How can a binder grip a surface where small greasy patches lie among glutamates, aspartates and arginines? Covering the patches sheds water favorably, but any charge buried along with them needs a new partner. That is the problem posed by this site on an ArsR family DNA-binding transcriptional regulator from Microlunatus soli.

Target sequence: MTPAVADESASLARLARALSDPVRLRMLVALSESPAYPSDLADALKVSPSNMLDHLRHLRECGLVESVPGGVGSFVRLADLHLVTAVEELRNSAAFAVTTRNARSGDRPAGIADESVILAGSCG

Starting nanobody (VHH): QVQLQESGGGLVQAGGSLRLSCVASGRLTSSTAVVWFRQAPGKERKFVAAIGRSLILYAESVKGRFTISRDNAKNTVHLQMNSLKPEDTAVYYCHSYHQRTWDEYWGKGTQVTVSS

Predicted structure:
């Protein structure tokens, strides 16, 4: 095992710990599809404004999101396009696992699911 | 480059329905999110509904009454608005954000007026 692989494992562990919170995971999923103003994201995810700001601060400190100046305030977006792809691939893997377990592949509503269904696809 | 055109607005009585369409001149891919916003006179723009690759979100004020959908074959996103209320009166804008290039596009808006 080379030192470069060990460094990646530590970095991946930090990312995984940041993603382990259900609210932060829902936020990253939403942001992988579109940037958002914090207030709109809070409303869409049914999260209090203060709780949303705390979670955004944590993600910002981890380098996972950034703020971009906008008209009324700041858009929040994922900090890196590779992270957009990574979140999408994690969602694809989780959806595949749920589908193969049959719990969610049957008569579930077709197409896009709400965030609770997406998060429930992660088998812990 | 993408240009957006909203349609389907108009005057309707409370309790009625309207279906808004947002047609893009460029191809909307699965990597393109489309968001509906609305702005009432003298008020701030507010989020209504969003559709991305696999996620649909609604503002609480419209959940259960509005349905967003995408027809990729026609390069169109629809907002079906049922059980309309006077407080839904606003100019409705569609917005597109390309998650890979982070390019941003706005339509010119369509007026929805709900009479009591």
């Amino acid at each position: 095992m080379t030192p470069a692989v060990a460094d990646e494992s530590a970095s991946l562990a930090r990312l995984a710990r940041a993603l382990s919170d259900p609210v932060r995971l829902r936020m990253l999923v939403a942001l992988s599809e579109s940037p958002a103003y914090p207030s709109d994201l809070a409303d869409a995810l049914k999260v209090s404004p203060s709780n949303m700001l705390d979670h955004l601060r944590h993600l910002r400190e981890c380098g996972l999101v950034e703020s971009v100046p906008g008209g009324v305030g700041s858009f929040v977006r994922l900090a890196d396009l590779h992270l957009v792809t990574a979140v999408e691939e994690l969602r694809n893997s989780a959806a595949f696992a749920v589908t193969t377990r049959n719990a969610r592949s049957g008569d579930r509503p077709a197409g896009i699911a709400d965030e609770s269904v997406i998060l429930a696809g992660s088998c812990g | 480059q993408v240009q957006l055109q909203e349609s389907g607005g108009g005057l309707v009585q409370a309790g009625g329905s309207l279906r808004l369409s947002c047609v893009a001149s460029g191809r909307l891919t699965s990597s393109t999110a489309v968001v509906w916003f609305r702005q009432a006179p003298g008020k701030e723009r507010k989020f209504v509904a969003a559709i991305g690759r696999s996620l649909i979100l609604y503002a609480e004020s419209v959940k259960g009454r509005f349905t967003i959908s995408r027809d990729n074959a026609k390069n169109t996103v629809h907002l079906q608005m049922n059980s309309l209320k006077p407080e839904d009166t606003a100019v409705y804008y569609c917005h597109s954000y390309h998650q890979r290039t982070w390019d941003e596009y706005w339509g010119k808006g369509t007026q929805v007026t709900v009479s009591s």

All structures here are computed, and each outcome reflects a prediction about the interface, not a measured affinity. Numbering is sequential along each chain, with no antibody scheme, and every substitution is in the binder.

What follows from L to F at position 55, where the CDR2 leucine rests against target V29, A30, E33 and E115?

The mutant scores below the starting design and is dropped. It cannot be placed reliably on the target, so its contacts are unknown, but a rigid ring may fit poorly where a branched leucine sits.

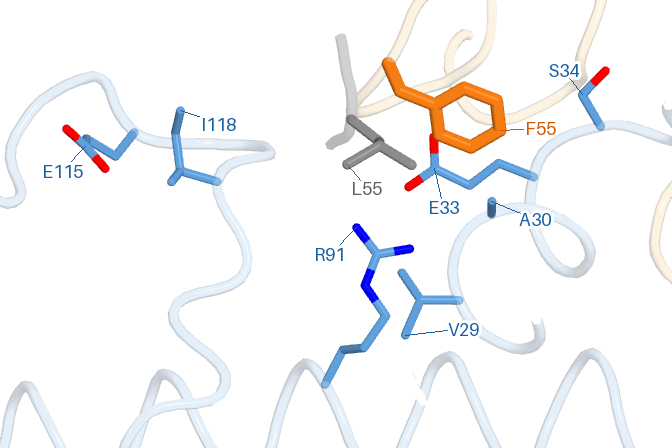
L to F at position 55, with the old side chain gray, the new one orange and target residues, including V29, A30, E33 and E115, blue. In every panel, a dashed line is a polar contact in that particular model; the discussion ignores those that don't recur across predictions.

How does Y to L at position 97 fare with Q to Y at position 99? In CDR3, Y97 touches target P35, and Q99 hydrogen-bonds to target E88.

The calculation disfavors the pair, and the starting design stays. No dependable binding geometry emerges. Losing a ring against proline or a flexible amide near glutamate could each be responsible.

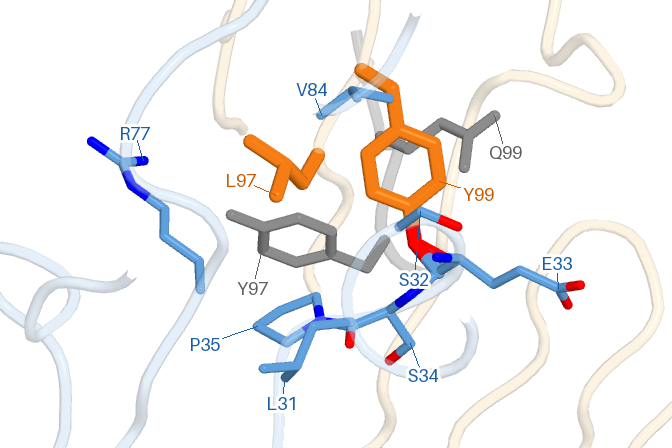
Y to L at position 97 and Q to Y at position 99, near target E33, P35, R77 and V84.

What about S to K at position 54 with Y to P at position 97? The serine hydrogen-bonds to target E33 and R91, while the tyrosine lies against target P35.

This is a predicted loss, and neither substitution is kept. The mutant's placement is uncertain. Lysine might be repelled by target R91, or proline might distort CDR3.

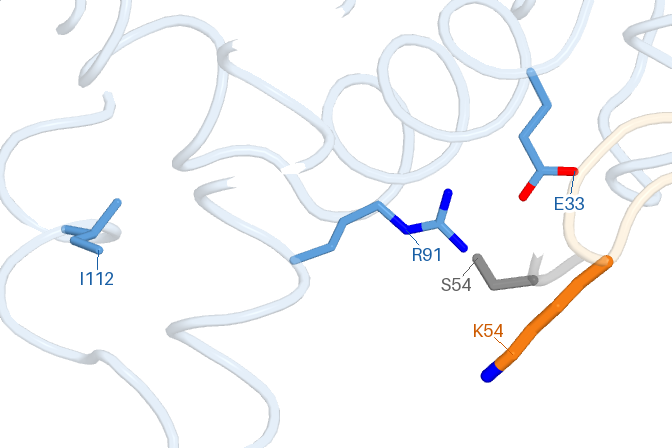
S to K at position 54, beside target E33, R91 and I112.

Suppose Q to F at position 99 accompanies E to S at position 104. What happens when the partners of target E88 and F75, respectively, are replaced?

The modelled interface deteriorates, leaving the starting design in place. There is no trustworthy complex to inspect. Phenylalanine cannot supply glutamine's hydrogen bond, though shortening residue 104 may matter as much.

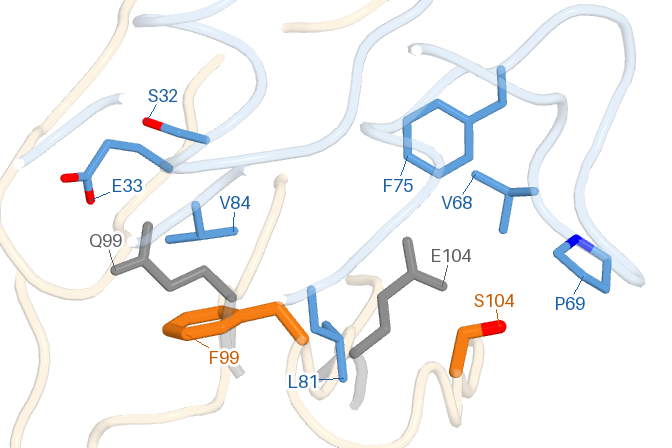
Q to F at position 99 and E to S at position 104, with target E33, P69, F75 and V84.

What does S to T at position 54 do, given the serine's hydrogen bonds to target E33 and R91?

It brings a predicted gain, and this mutant becomes the best design so far. T54 keeps those bonds and adds one from its backbone to target E33. Threonine retains the hydroxyl, and its extra methyl group probably steadies the loop.

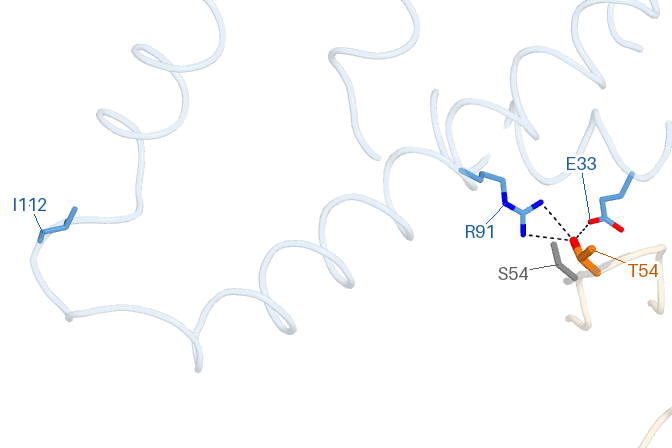
S to T at position 54, with target E33, R91 and I112.

How do W to Y at position 102 and E to Y at position 104 compare? In the T54 design, W102 contacts target P35, R77 and L81, while E104 touches target F75 and hydrogen-bonds to target Y37.

The mutant is expected to be a weaker binder and is set aside. Y102 holds on to target R77 alone, and Y104 merely grazes target P69 and G70. Binder Q99 gains contacts with target S32 and E33, apparently too little to repay the lost packing.

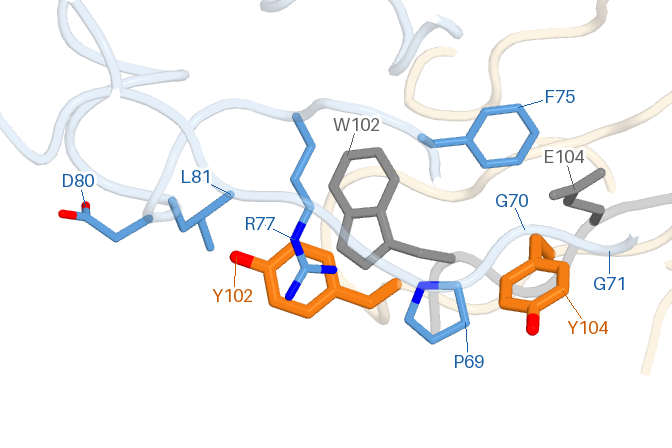
W to Y at position 102 and E to Y at position 104, near target P69, G70, F75, R77 and L81.

What if W to Y at position 102 comes with T to D at position 101? The threonine only brushes target R77, while the tryptophan lies against target P35, R77 and L81.

This pair scores below the best design so far. D101 finds no lasting partner, and Y102 touches target R77 and L81, hydrogen-bonding to the latter's backbone. Binder E60 loses its salt bridge to target K46, and binder E104 leaves target F75. The binder may have shifted, through either substitution.

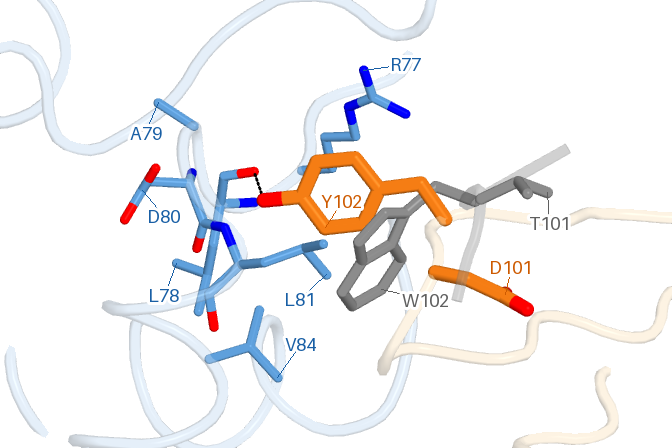
T to D at position 101 and W to Y at position 102, with the old binder laid onto the new pose near target R77 and L81.

What is the effect of G to Y at position 52, a CDR2 glycine in glancing contact with target E33?

The predicted loss is large, so glycine stays. The model finds no convincing arrangement for the complex. There may be no room for a side chain here, or the loop may need backbone angles that glycine adopts most easily.

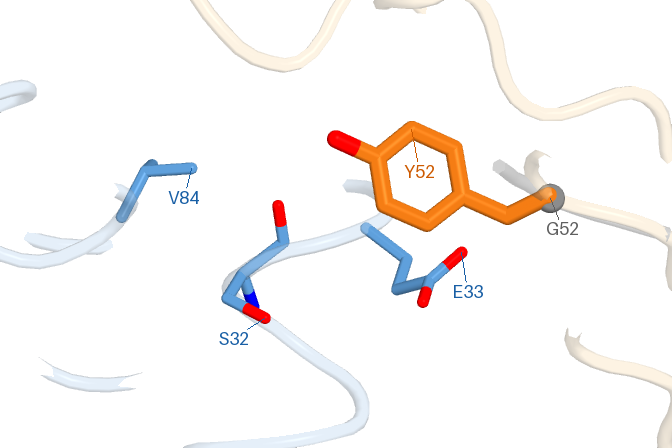
G to Y at position 52, laid onto the earlier design's pose beside target S32, E33 and V84.

How does L to M at position 55 turn out? The leucine currently touches target A30 and E33, and its backbone hydrogen-bonds to that glutamate.

Methionine is disfavored by the calculation, and leucine remains. The new contacts cannot be assigned. Since both residues are nonpolar and similar in size, leucine's branched shape seems to matter.

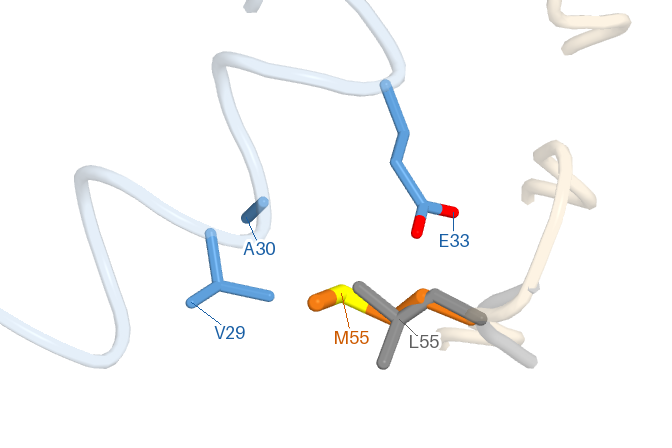
L to M at position 55, next to target V29, A30 and E33.

What comes of G to R at position 52, which puts a positive charge where glycine just reaches target E33?

The mutant scores far below the best design so far. Its binding geometry is unresolved, so there is no evidence of a salt bridge. With tyrosine and arginine both costly, space or backbone shape is the likelier constraint.

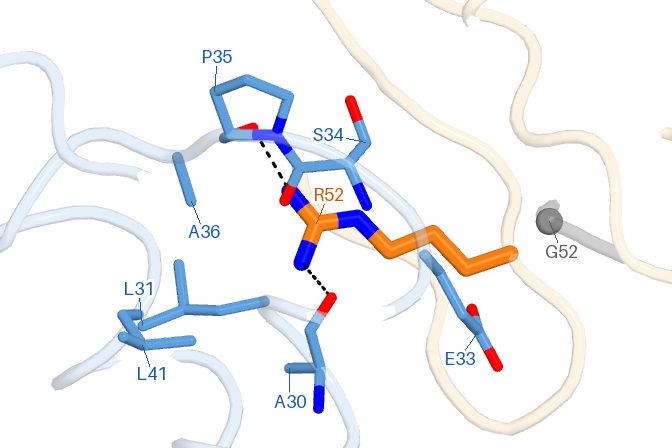
G to R at position 52, among target A30, L31, E33, S34 and P35.

What happens with W to R at position 102, replacing the ring that meets target P35, R77 and L81?

The modelled interface improves greatly, and R102 joins T54 in the best design so far. The arginine still lies against target R77 and L81, and adds a salt bridge to target E66 and a hydrogen bond to the backbone of target L78. Its long stem preserves packing, and the new bonds probably outweigh repulsion from target R77. Elsewhere, binder F37 and H95 replace E104 against target F75, and binder E60 meets target D43.

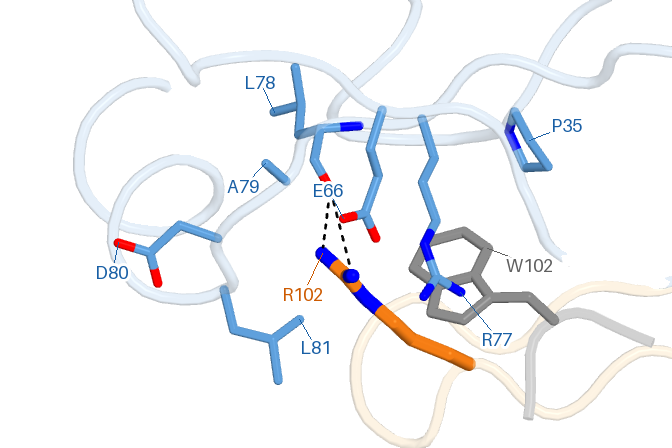
W to R at position 102, with target E66, R77, L78 and L81.

In this new background, what does T to S at position 54 do? The threonine hydrogen-bonds to target E33 and R91, also engaging that glutamate through its backbone.

The reversal is a predicted loss, so threonine is retained. Serine makes the same bonds, so the local contacts do not explain the result. Binder Q99 loses its hydrogen bond to target E88, which could mean that threonine helps set the binder's overall position.

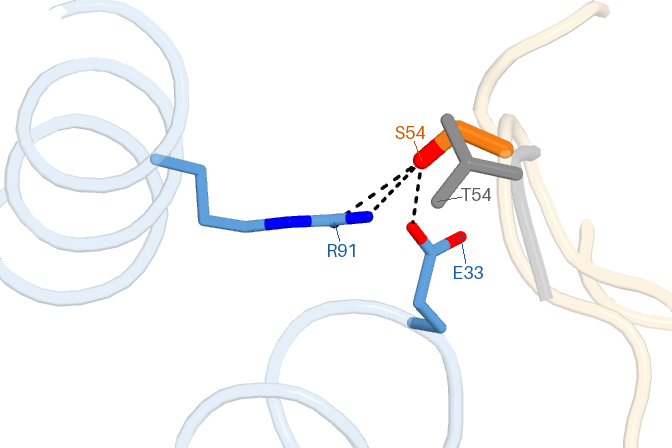
T to S at position 54, beside target E33 and R91.

How does L to F at position 55 fare with R102 present? Here the leucine touches target V29, A30 and E33, with a backbone hydrogen bond to the glutamate.

The mutant is expected to be a much weaker binder and is discarded. Again no reliable complex is obtained, suggesting that the ring is a poor fit in either background.

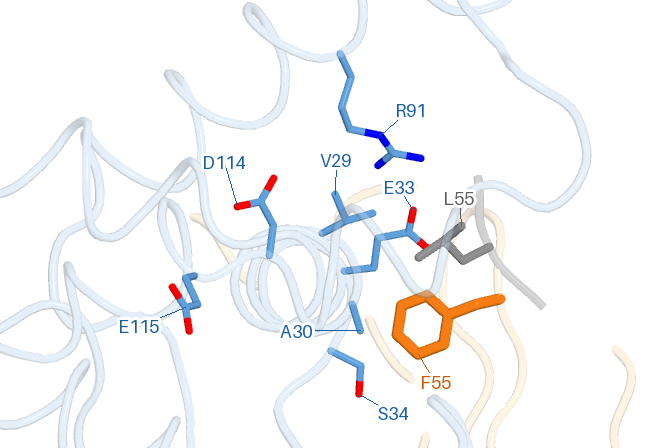
L to F at position 55, near target V29, A30, E33 and E115.

And what of L to D at position 55, replacing that same leucine against target V29, A30 and E33?

The calculation strongly disfavors it, and L55 stays. Although the placement is uncertain, aspartate would remove nonpolar surface and bring negative charge near target E33 and E115, both plausible penalties.

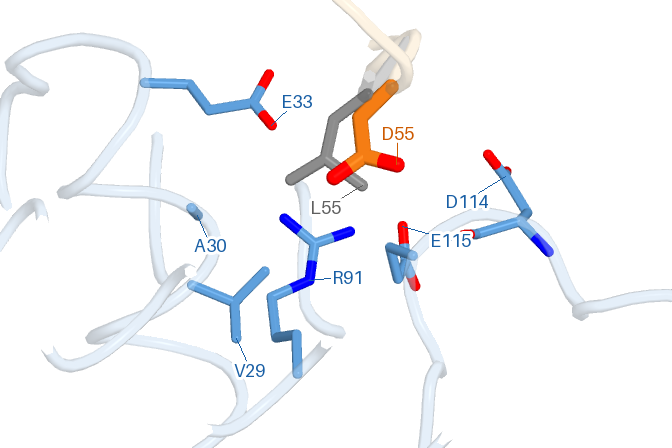
L to D at position 55, laid onto the earlier design's pose near target V29, A30, E33 and E115.

What results from L to F at position 57 with R to F at position 100? L57 touches target A44, while R100 hydrogen-bonds to target T85 and forms a salt bridge with target E88.

The prediction is essentially unchanged, and the pair is not adopted. F57 spreads across target A30, E33 and A44, whereas F100 scarcely reaches target L81. Binder L55 loses contact with target V29 and A30, and binder Q99 loses its bond to target E88. Added packing may be offsetting these losses.

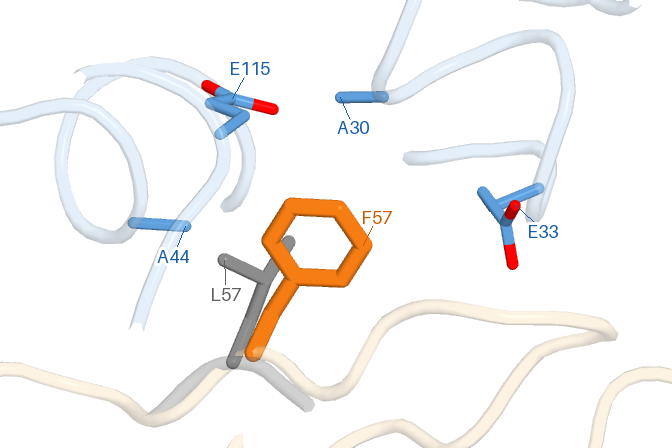
L to F at position 57, with target A30, E33, A44 and E115.

What if L to F at position 57 is paired with Q to I at position 99? L57 contacts target A44, and Q99 touches target V84 while hydrogen-bonding to target E88 and the backbone of target S32.

This mutant scores above the best design so far, and both substitutions are kept. F57 covers target A30, A44 and E115, and I99 nestles against target E33, S34 and V84. Binder Y97 gains contact with target F75 and a hydrogen bond to target R77, and binder F47 meets target A44, while binder F37, L55 and E60 give up some packing. Broader nonpolar contact plausibly repays the lost hydrogen bonds, but neither substitution is tested alone.

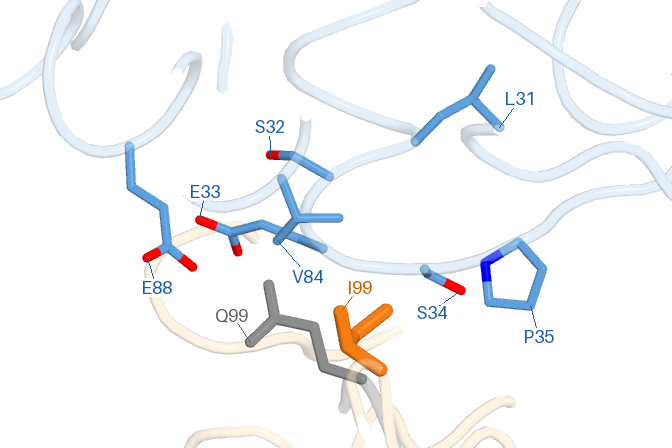
Q to I at position 99, among target S32, E33, S34, V84 and E88.

That mutant is the best overall and scores far above the start. It carries S to T at position 54, L to F at position 57, Q to I at position 99 and W to R at position 102.

Final sequence: QVQLQESGGGLVQAGGSLRLSCVASGRLTSSTAVVWFRQAPGKERKFVAAIGRTLIFYAESVKGRFTISRDNAKNTVHLQMNSLKPEDTAVYYCHSYHIRTRDEYWGKGTQVTVSS

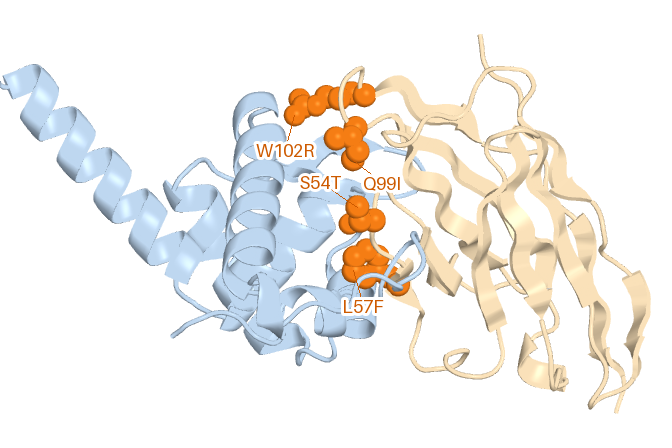
The whole final complex, with the target pale blue, the binder pale orange and side chains that differ from the start as orange spheres.

The predictions favor a CDR2 fitted closely around target E33: glycine at binder position 52, threonine at 54 to bond with target E33 and R91, and leucine at 55. In CDR3, the clearest preference is arginine at 102, which reaches target E66 while lying along target R77 and L81. Phenylalanine at 57 and isoleucine at 99 are favored together, covering the patches around target A44 and V84. The best design also retains Y97 against target P35 and R100 paired with target E88, though neither is varied alone.

The predictions argue against bulky residues at 52 and against aromatic, unbranched or acidic replacements at 55. Aromatics at 99, tyrosine at 102 and replacements at 97 or 104 warrant more tentative caution, since they appear only in disfavored pairs.